# Substitutions in a minibinder against a DUF4279 protein

The starting design is a helical, 83-residue minibinder modelled against a DUF4279 domain-containing protein from Burkholderiaceae.

Target sequence: MMNFMPGCIFCGSGADFDVDGFLASSPWSGIADIFRRGPTGNAYRPIRESSSLQIAVSPIDEHLLEPQTDATLSFLRSYEAEVRRLVRFPGVDAVEFRMGLFWLPDTAIYPISLTPSFLKAVGDVGATVDIYVYASDGVN

Starting design: MTLREQLERGLESMRELVEILEARGDDDAAEAAQEIVDELEEALDYDDSERAWDIMARAQLFVRELKRHPDASGREILRRVMR

Folding the sequences together gives this model.
Amino acid sequence: MMNFMPGCIFCGSGADFDVDGFLASSPWSGIADIFRRGPTGNAYRPIRESSSLQIAVSPIDEHLLEPQTDATLSFLRSYEAEVRRLVRFPGVDAVEFRMGLFWLPDTAIYPISLTPSFLKAVGDVGATVDIYVYASDGVN
Amino acid sequence: MTLREQLERGLESMRELVEILEARGDDDAAEAAQEIVDELEEALDYDDSERAWDIMARAQLFVRELKRHPDASGREILRRVMR
Repeated sequence: MMNFMPGCIFCGSGADFDVDGFLASSPWSGIADIFRRGPTGNAYRPIRESSSLQIAVSPIDEHLLEPQTDATLSFLRSYEAEVRRLVRFPGVDAVEFRMGLFWLPDTAIYPISLTPSFLKAVGDVGATVDIYVYASDGVN
Repeated sequence: MTLREQLERGLESMRELVEILEARGDDDAAEAAQEIVDELEEALDYDDSERAWDIMARAQLFVRELKRHPDASGREILRRVMR
């Protein structure tokens, strides 16, 4: 079992986002992956349309919602001011938490329940939550 | 550890899985796992961390489905998780 794939990632992006300027005084220097708008030198993606930073928020705990929302809350407790600075930073168009969940379909329904405190914490800083549900496809 | 670094460690784990499956003689599963390795390598070469993250999540699902369905072929499981 692989236990080191990130389950929740935090992203900030924008077409006019000066990601290097943001990170110059940030505790996220050294842990954020950086993507810069403009030519890449890469034939398959020759031009990047926006700049972004991405941070792994949690180690993956295989697909479970609660560990990912707990890690998100812990991240926000540690970095609320920095997240708010990113949301307000010139040129930032989107700030989001992306979560991957696994549905192993021995049921017809996969319930997703987000607590009021989680919804308040993410909403108060101005971030979105993007949830990707991965399911085994019984095509055969 | 950065997201890129975590994805590269996941890539190495998948390479190890291919070797394990080859050593067991499970060629269908080994070839399926190798296809996932190839897709992940491509995404990382393009610096496409969002695609790499998606492939890595599907790789974890692939590993779980191999364990849950020991009678299913690796190719069948690959189609189910990479669609």

The binder's third helix supplies most of the interface. Its W53 lies against target P6 and the strand residues R98, M99, G100 and Y134. In the preceding loop, binder D47 and D48 form salt bridges with target R48 and R45, while helix 1 meets the target's N-terminal segment.

All structures, and all verdicts on whether binding rises, falls or holds, are computed rather than measured. Each variant is made from and compared with the parent sequence, the best design up to that point.

## 1. S49L

Q: What does S49L do at the start of helix 3?

A: The variant scores below the parent sequence. Serine hydrogen-bonds to target Q54, which leucine's side chain cannot do. That loss may matter, but the variant cannot be placed reliably on the target.

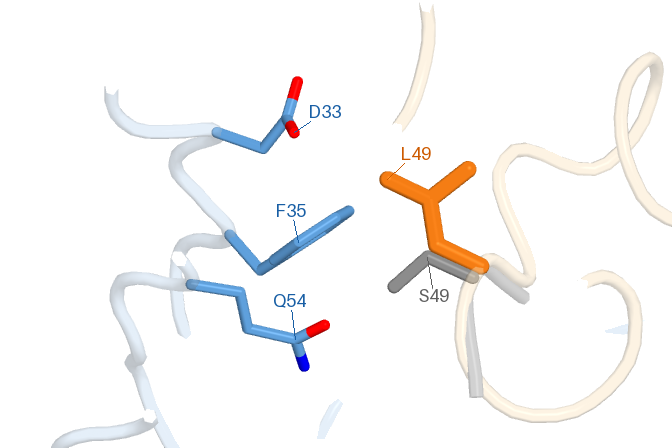
S49L, with the old side chain gray, the new one orange, and target D33, F35 and Q54 blue. Throughout, dashed lines are the polar contacts of just the one model drawn; only those that persist from model to model count as bonds in the text.

## 2. L61I

Q: How does L61I fare, further along helix 3?

A: The modelled interface deteriorates. Leucine rests against target Y134, A135 and S136. Isoleucine branches closer to the backbone and may fit less well, though its position is too uncertain to tell.

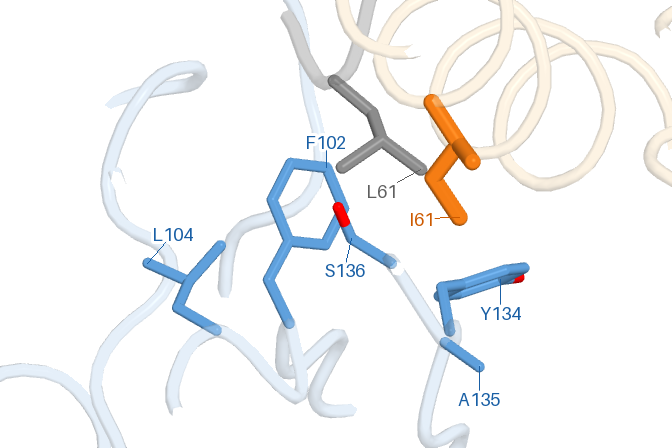
L61I with target F102, L104, Y134, A135 and S136.

## 3. Q60L

Q: What follows from Q60L in helix 3?

A: It scores below the parent sequence. Glutamine lies against target M5 and F102, seemingly suitable neighbors for leucine. No dependable pose emerges to explain the decline.

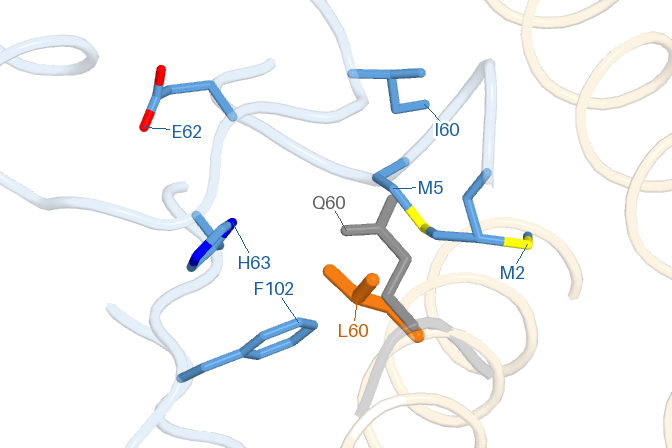
Q60L with target residues including M2, M5 and F102.

## 4. E50Q

Q: What happens when E50Q removes a charge from helix 3?

A: The variant scores about level, and the parent sequence stays. A hydrogen bond replaces the salt bridge to target R98, and binder Q60 gains a bond to the backbone of target F4. These may offset the lost charge pairing.

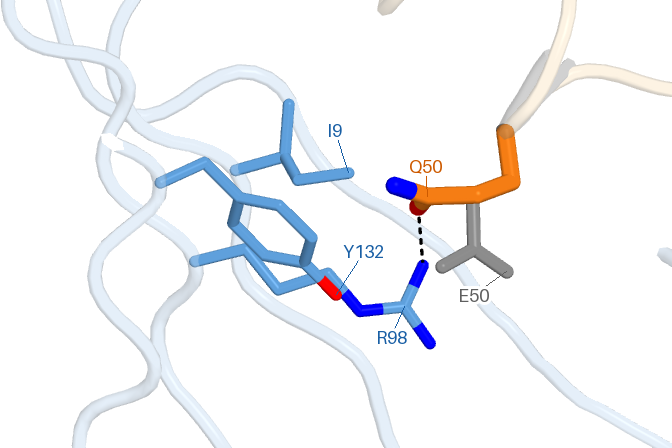
E50Q with target I9, R98 and Y132.

## 5. K67E

Q: What about K67E, a charge reversal late in helix 3?

A: The modelled interface improves greatly, and the substitution is carried forward. Either side chain only grazes target M1, so direct contact does not explain it. Elsewhere, binder M56 gains contact with target P6, while binder Q60 meets target N3 and hydrogen-bonds to the backbone of target M2. The benefit may therefore be indirect.

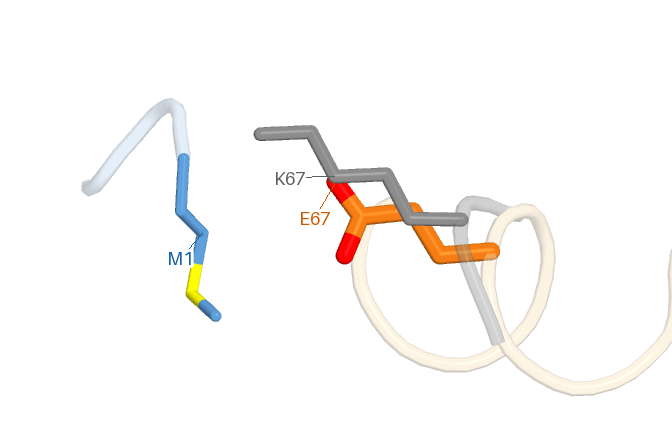
K67E with target M1.

## 6. L3A

Q: How does L3A in helix 1 compare?

A: It scores far below the parent sequence. Alanine keeps the backbone hydrogen bond to target D33 but loses leucine's contacts with target I9 and Q54. Binder A59 and V63 also leave target F4. A larger nonpolar side chain seems necessary to reach the strands here.

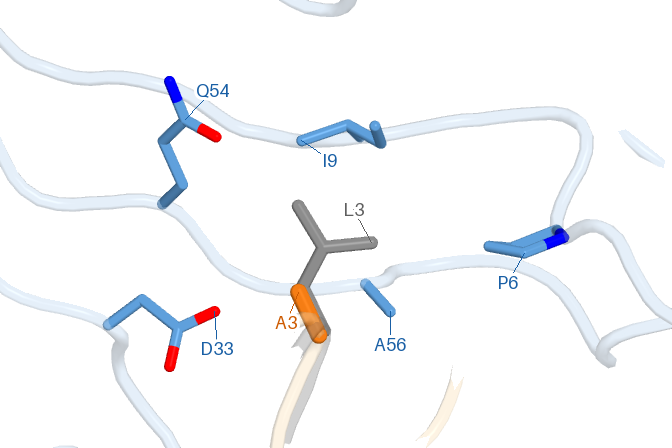
L3A with target P6, I9, D33, Q54 and A56.

## 7. D54E

Q: What comes of D54E, which lengthens an acidic side chain in helix 3?

A: The modelled interface deteriorates. Aspartate touches and hydrogen-bonds to target Y134, whereas glutamate finds no lasting partner. With charge unchanged, the extra methylene probably misplaces the carboxylate.

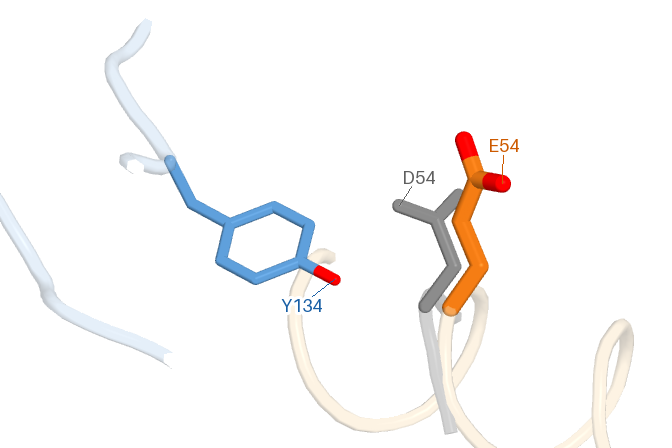
D54E with target Y134.

## 8. A57G

Q: What is the effect of A57G, midway along helix 3?

A: This variant scores below the parent sequence. Alanine's methyl group nestles against target M5 and Y134, which glycine only skims. Looser packing and glycine's weaker preference for helices could both contribute.

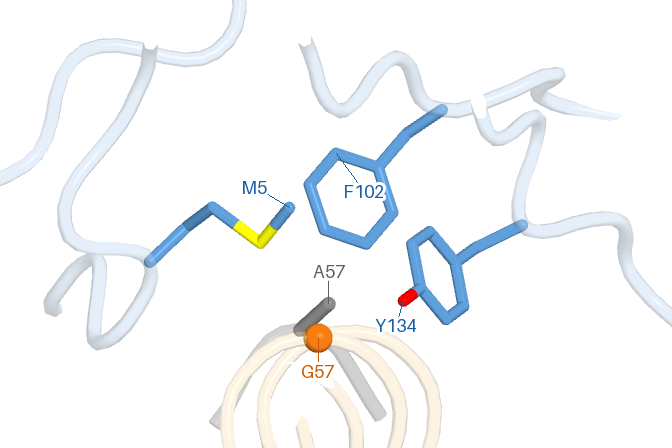
A57G with target M5, F102 and Y134.

## 9. W53E

Q: How does the design respond to W53E in helix 3?

A: The modelled interface deteriorates sharply. In the parent sequence, tryptophan contacts target M5, P6, R98, M99, G100, Y132 and Y134 and hydrogen-bonds to the backbone of target G7. The variant has no trustworthy pose, plausibly because a smaller, charged side chain cannot replace the broad ring lying between loop and strands.

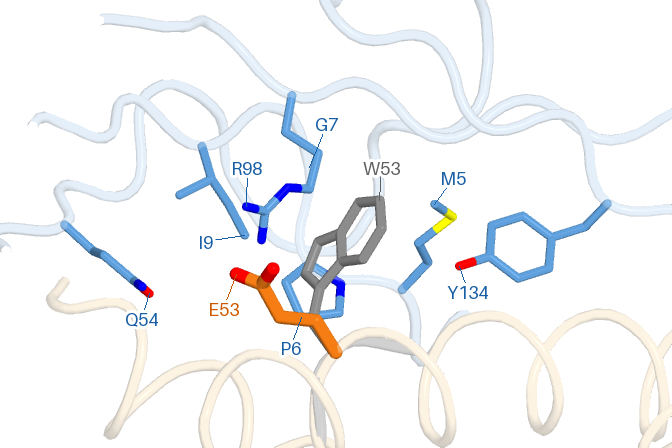
W53E laid onto the parent's pose, with target M5, P6, G7, I9, Q54, R98 and Y134.

## 10. E50D

Q: What does E50D do by shortening an acidic side chain in helix 3?

A: The variant scores above the parent sequence and takes its place. Aspartate gives up glutamate's packing against target R98 but keeps the salt bridge and adds a hydrogen bond to target Q54. Since E50Q changes little, this geometry may matter more than charge alone.

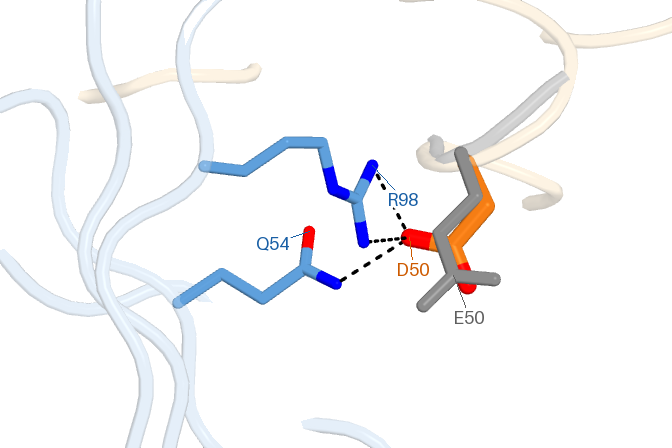
E50D with target Q54 and R98.

## 11. V63L

Q: Where does V63L in helix 3 leave the design?

A: It scores much the same and is not kept. Leucine retains valine's contact with target F4 and also reaches target M1 and M2. Binder W53, however, loses its hydrogen bond to the backbone of target P6, perhaps cancelling the gain.

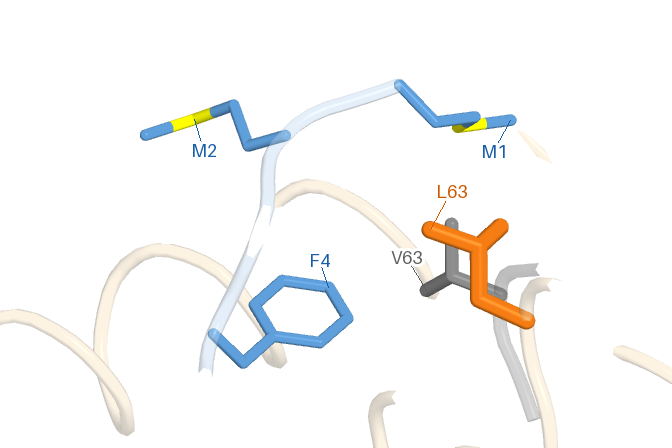
V63L with target M1, M2 and F4.

## 12. Q60L

Q: How does Q60L fare with E50D/K67E in place?

A: It scores below the parent sequence. Glutamine now hydrogen-bonds to the backbone of target M2 and F4. Leucine keeps contact with target M5 and F102 but cannot make those bonds, suggesting that an amide better suits this loop.

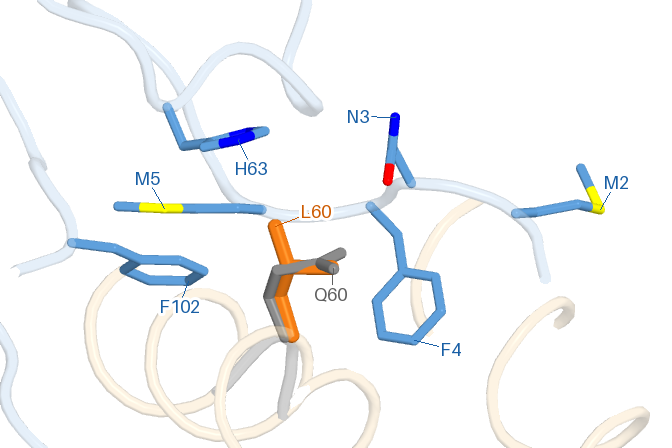
Q60L with target M2, N3, F4, M5, H63 and F102.

## 13. D54M

Q: What happens with D54M, a nonpolar substitution in helix 3?

A: The modelled interface deteriorates. Methionine settles against target Y132, abandoning aspartate's hydrogen bond to target Y134. D54E loses the same bond, which points to a shared cause.

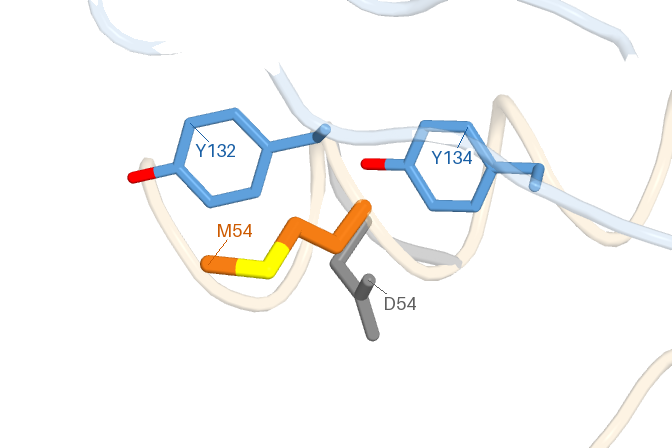
D54M with target Y132 and Y134.

## 14. Q6A

Q: What results from Q6A in helix 1?

A: The variant scores below the parent sequence. Glutamine reaches target I60, while alanine makes no consistent contact. Binder Q60 also loses its bonds to the backbone of target M2 and F4, so part of the cost may be indirect.

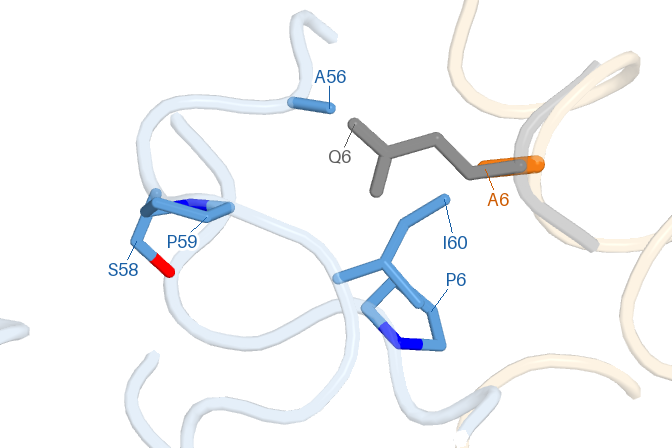
Q6A with target P6, A56, S58, P59 and I60.

## 15. V63M

Q: How does V63M in helix 3 compare?

A: It scores about even, so valine stays. Both side chains touch target F4. Binder L17 gains contact there too, but binder W53 and Q60 lose hydrogen bonds to the backbone of target P6 and M2, respectively. The changes appear to balance.

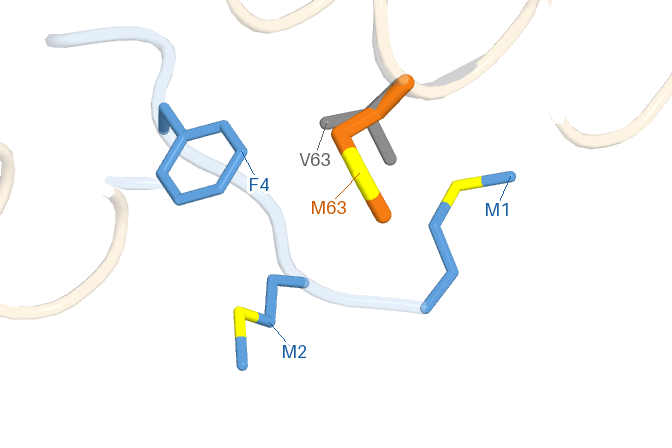
V63M with target M1, M2 and F4.

## 16. S49R

Q: What follows when S49R puts a positive charge at the start of helix 3?

A: The variant scores far below the parent sequence. Arginine stays against target F35 and gains a salt bridge to target D33, but serine's hydrogen bond to target Q54 disappears. Together with S49L, this suggests a site suited to a small polar residue.

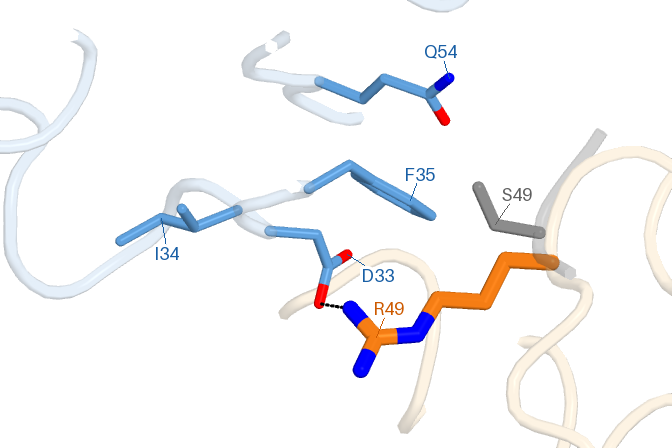
S49R with target D33, I34, F35 and Q54.

## 17. M56Y

Q: What does M56Y do in helix 3?

A: The modelled interface deteriorates greatly. Tyrosine keeps methionine's contacts with target F4 and P6 and adds target M5 and I60. Yet binder A59 and V63 lose target F4, and binder Q60 loses its bond to target M2. The rigid ring may displace the target's N-terminal loop.

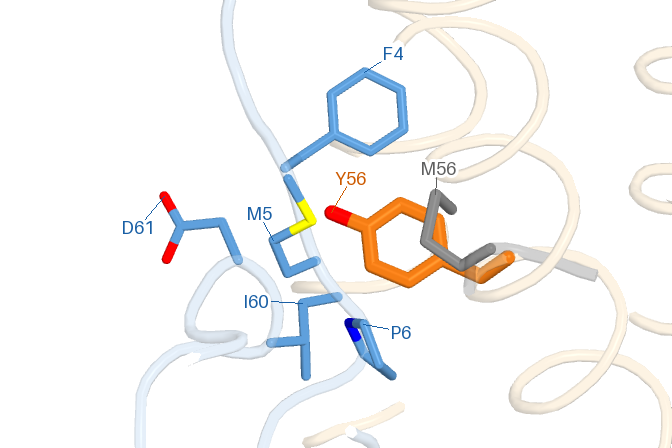
M56Y with target F4, M5, P6, I60 and D61.

## 18. D47P

Q: What is the effect of D47P in the loop before helix 3?

A: It scores far below the parent sequence. Aspartate engages target R48 through a salt bridge and a backbone hydrogen bond, and touches target F35. Proline lacks both charge and a backbone NH and restricts the loop, any of which might explain why no reliable pose is found.

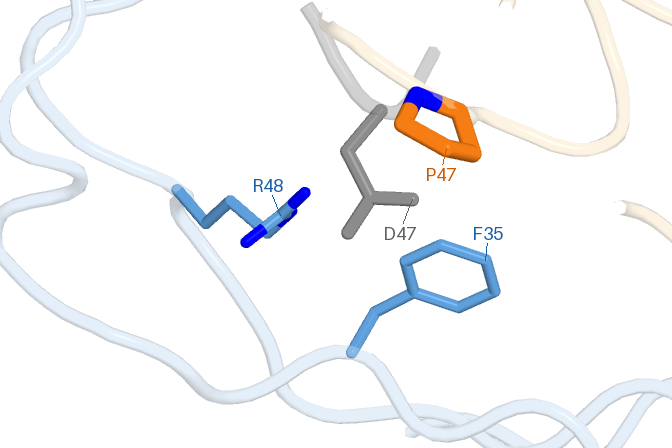
D47P laid onto the parent's pose, with target F35 and R48.

## What the predictions favor

The best design is E50D/K67E, which scores far above the starting design and has a confidently predicted interface.

Final sequence: MTLREQLERGLESMRELVEILEARGDDDAAEAAQEIVDELEEALDYDDSDRAWDIMARAQLFVRELERHPDASGREILRRVMR

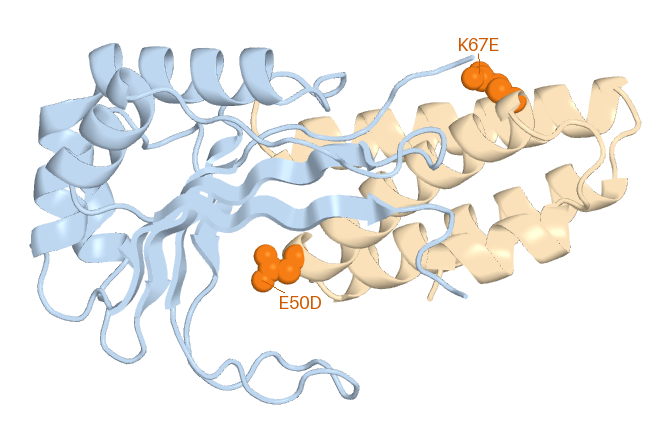
The final complex, with the target pale blue, the binder pale orange and the E50D/K67E side chains as orange spheres.

The predictions favor a nonpolar core built around binder W53, lying between the target's N-terminal loop and its strands. Binder L3, M56, A57 and L61 support it, and shape appears to count as much as hydrophobicity. Position 63 tolerates valine, leucine or methionine.

Around this core, they favor well-placed polar side chains on the binder: S49 for target Q54, D50 for target Q54 and R98, D54 for target Y134, D47 for target R48, and Q60 for the target's N-terminal backbone. Glutamate is preferred to lysine at binder position 67, although its direct contact does not show why.

They disfavor trimming binder L3, Q6 or A57, replacing W53 with an acid, enlarging positions 49 or 54, and placing proline at 47, tyrosine at 56, leucine at 60 or isoleucine at 61. An added contact brings no predicted benefit in several variants that also disturb existing ones.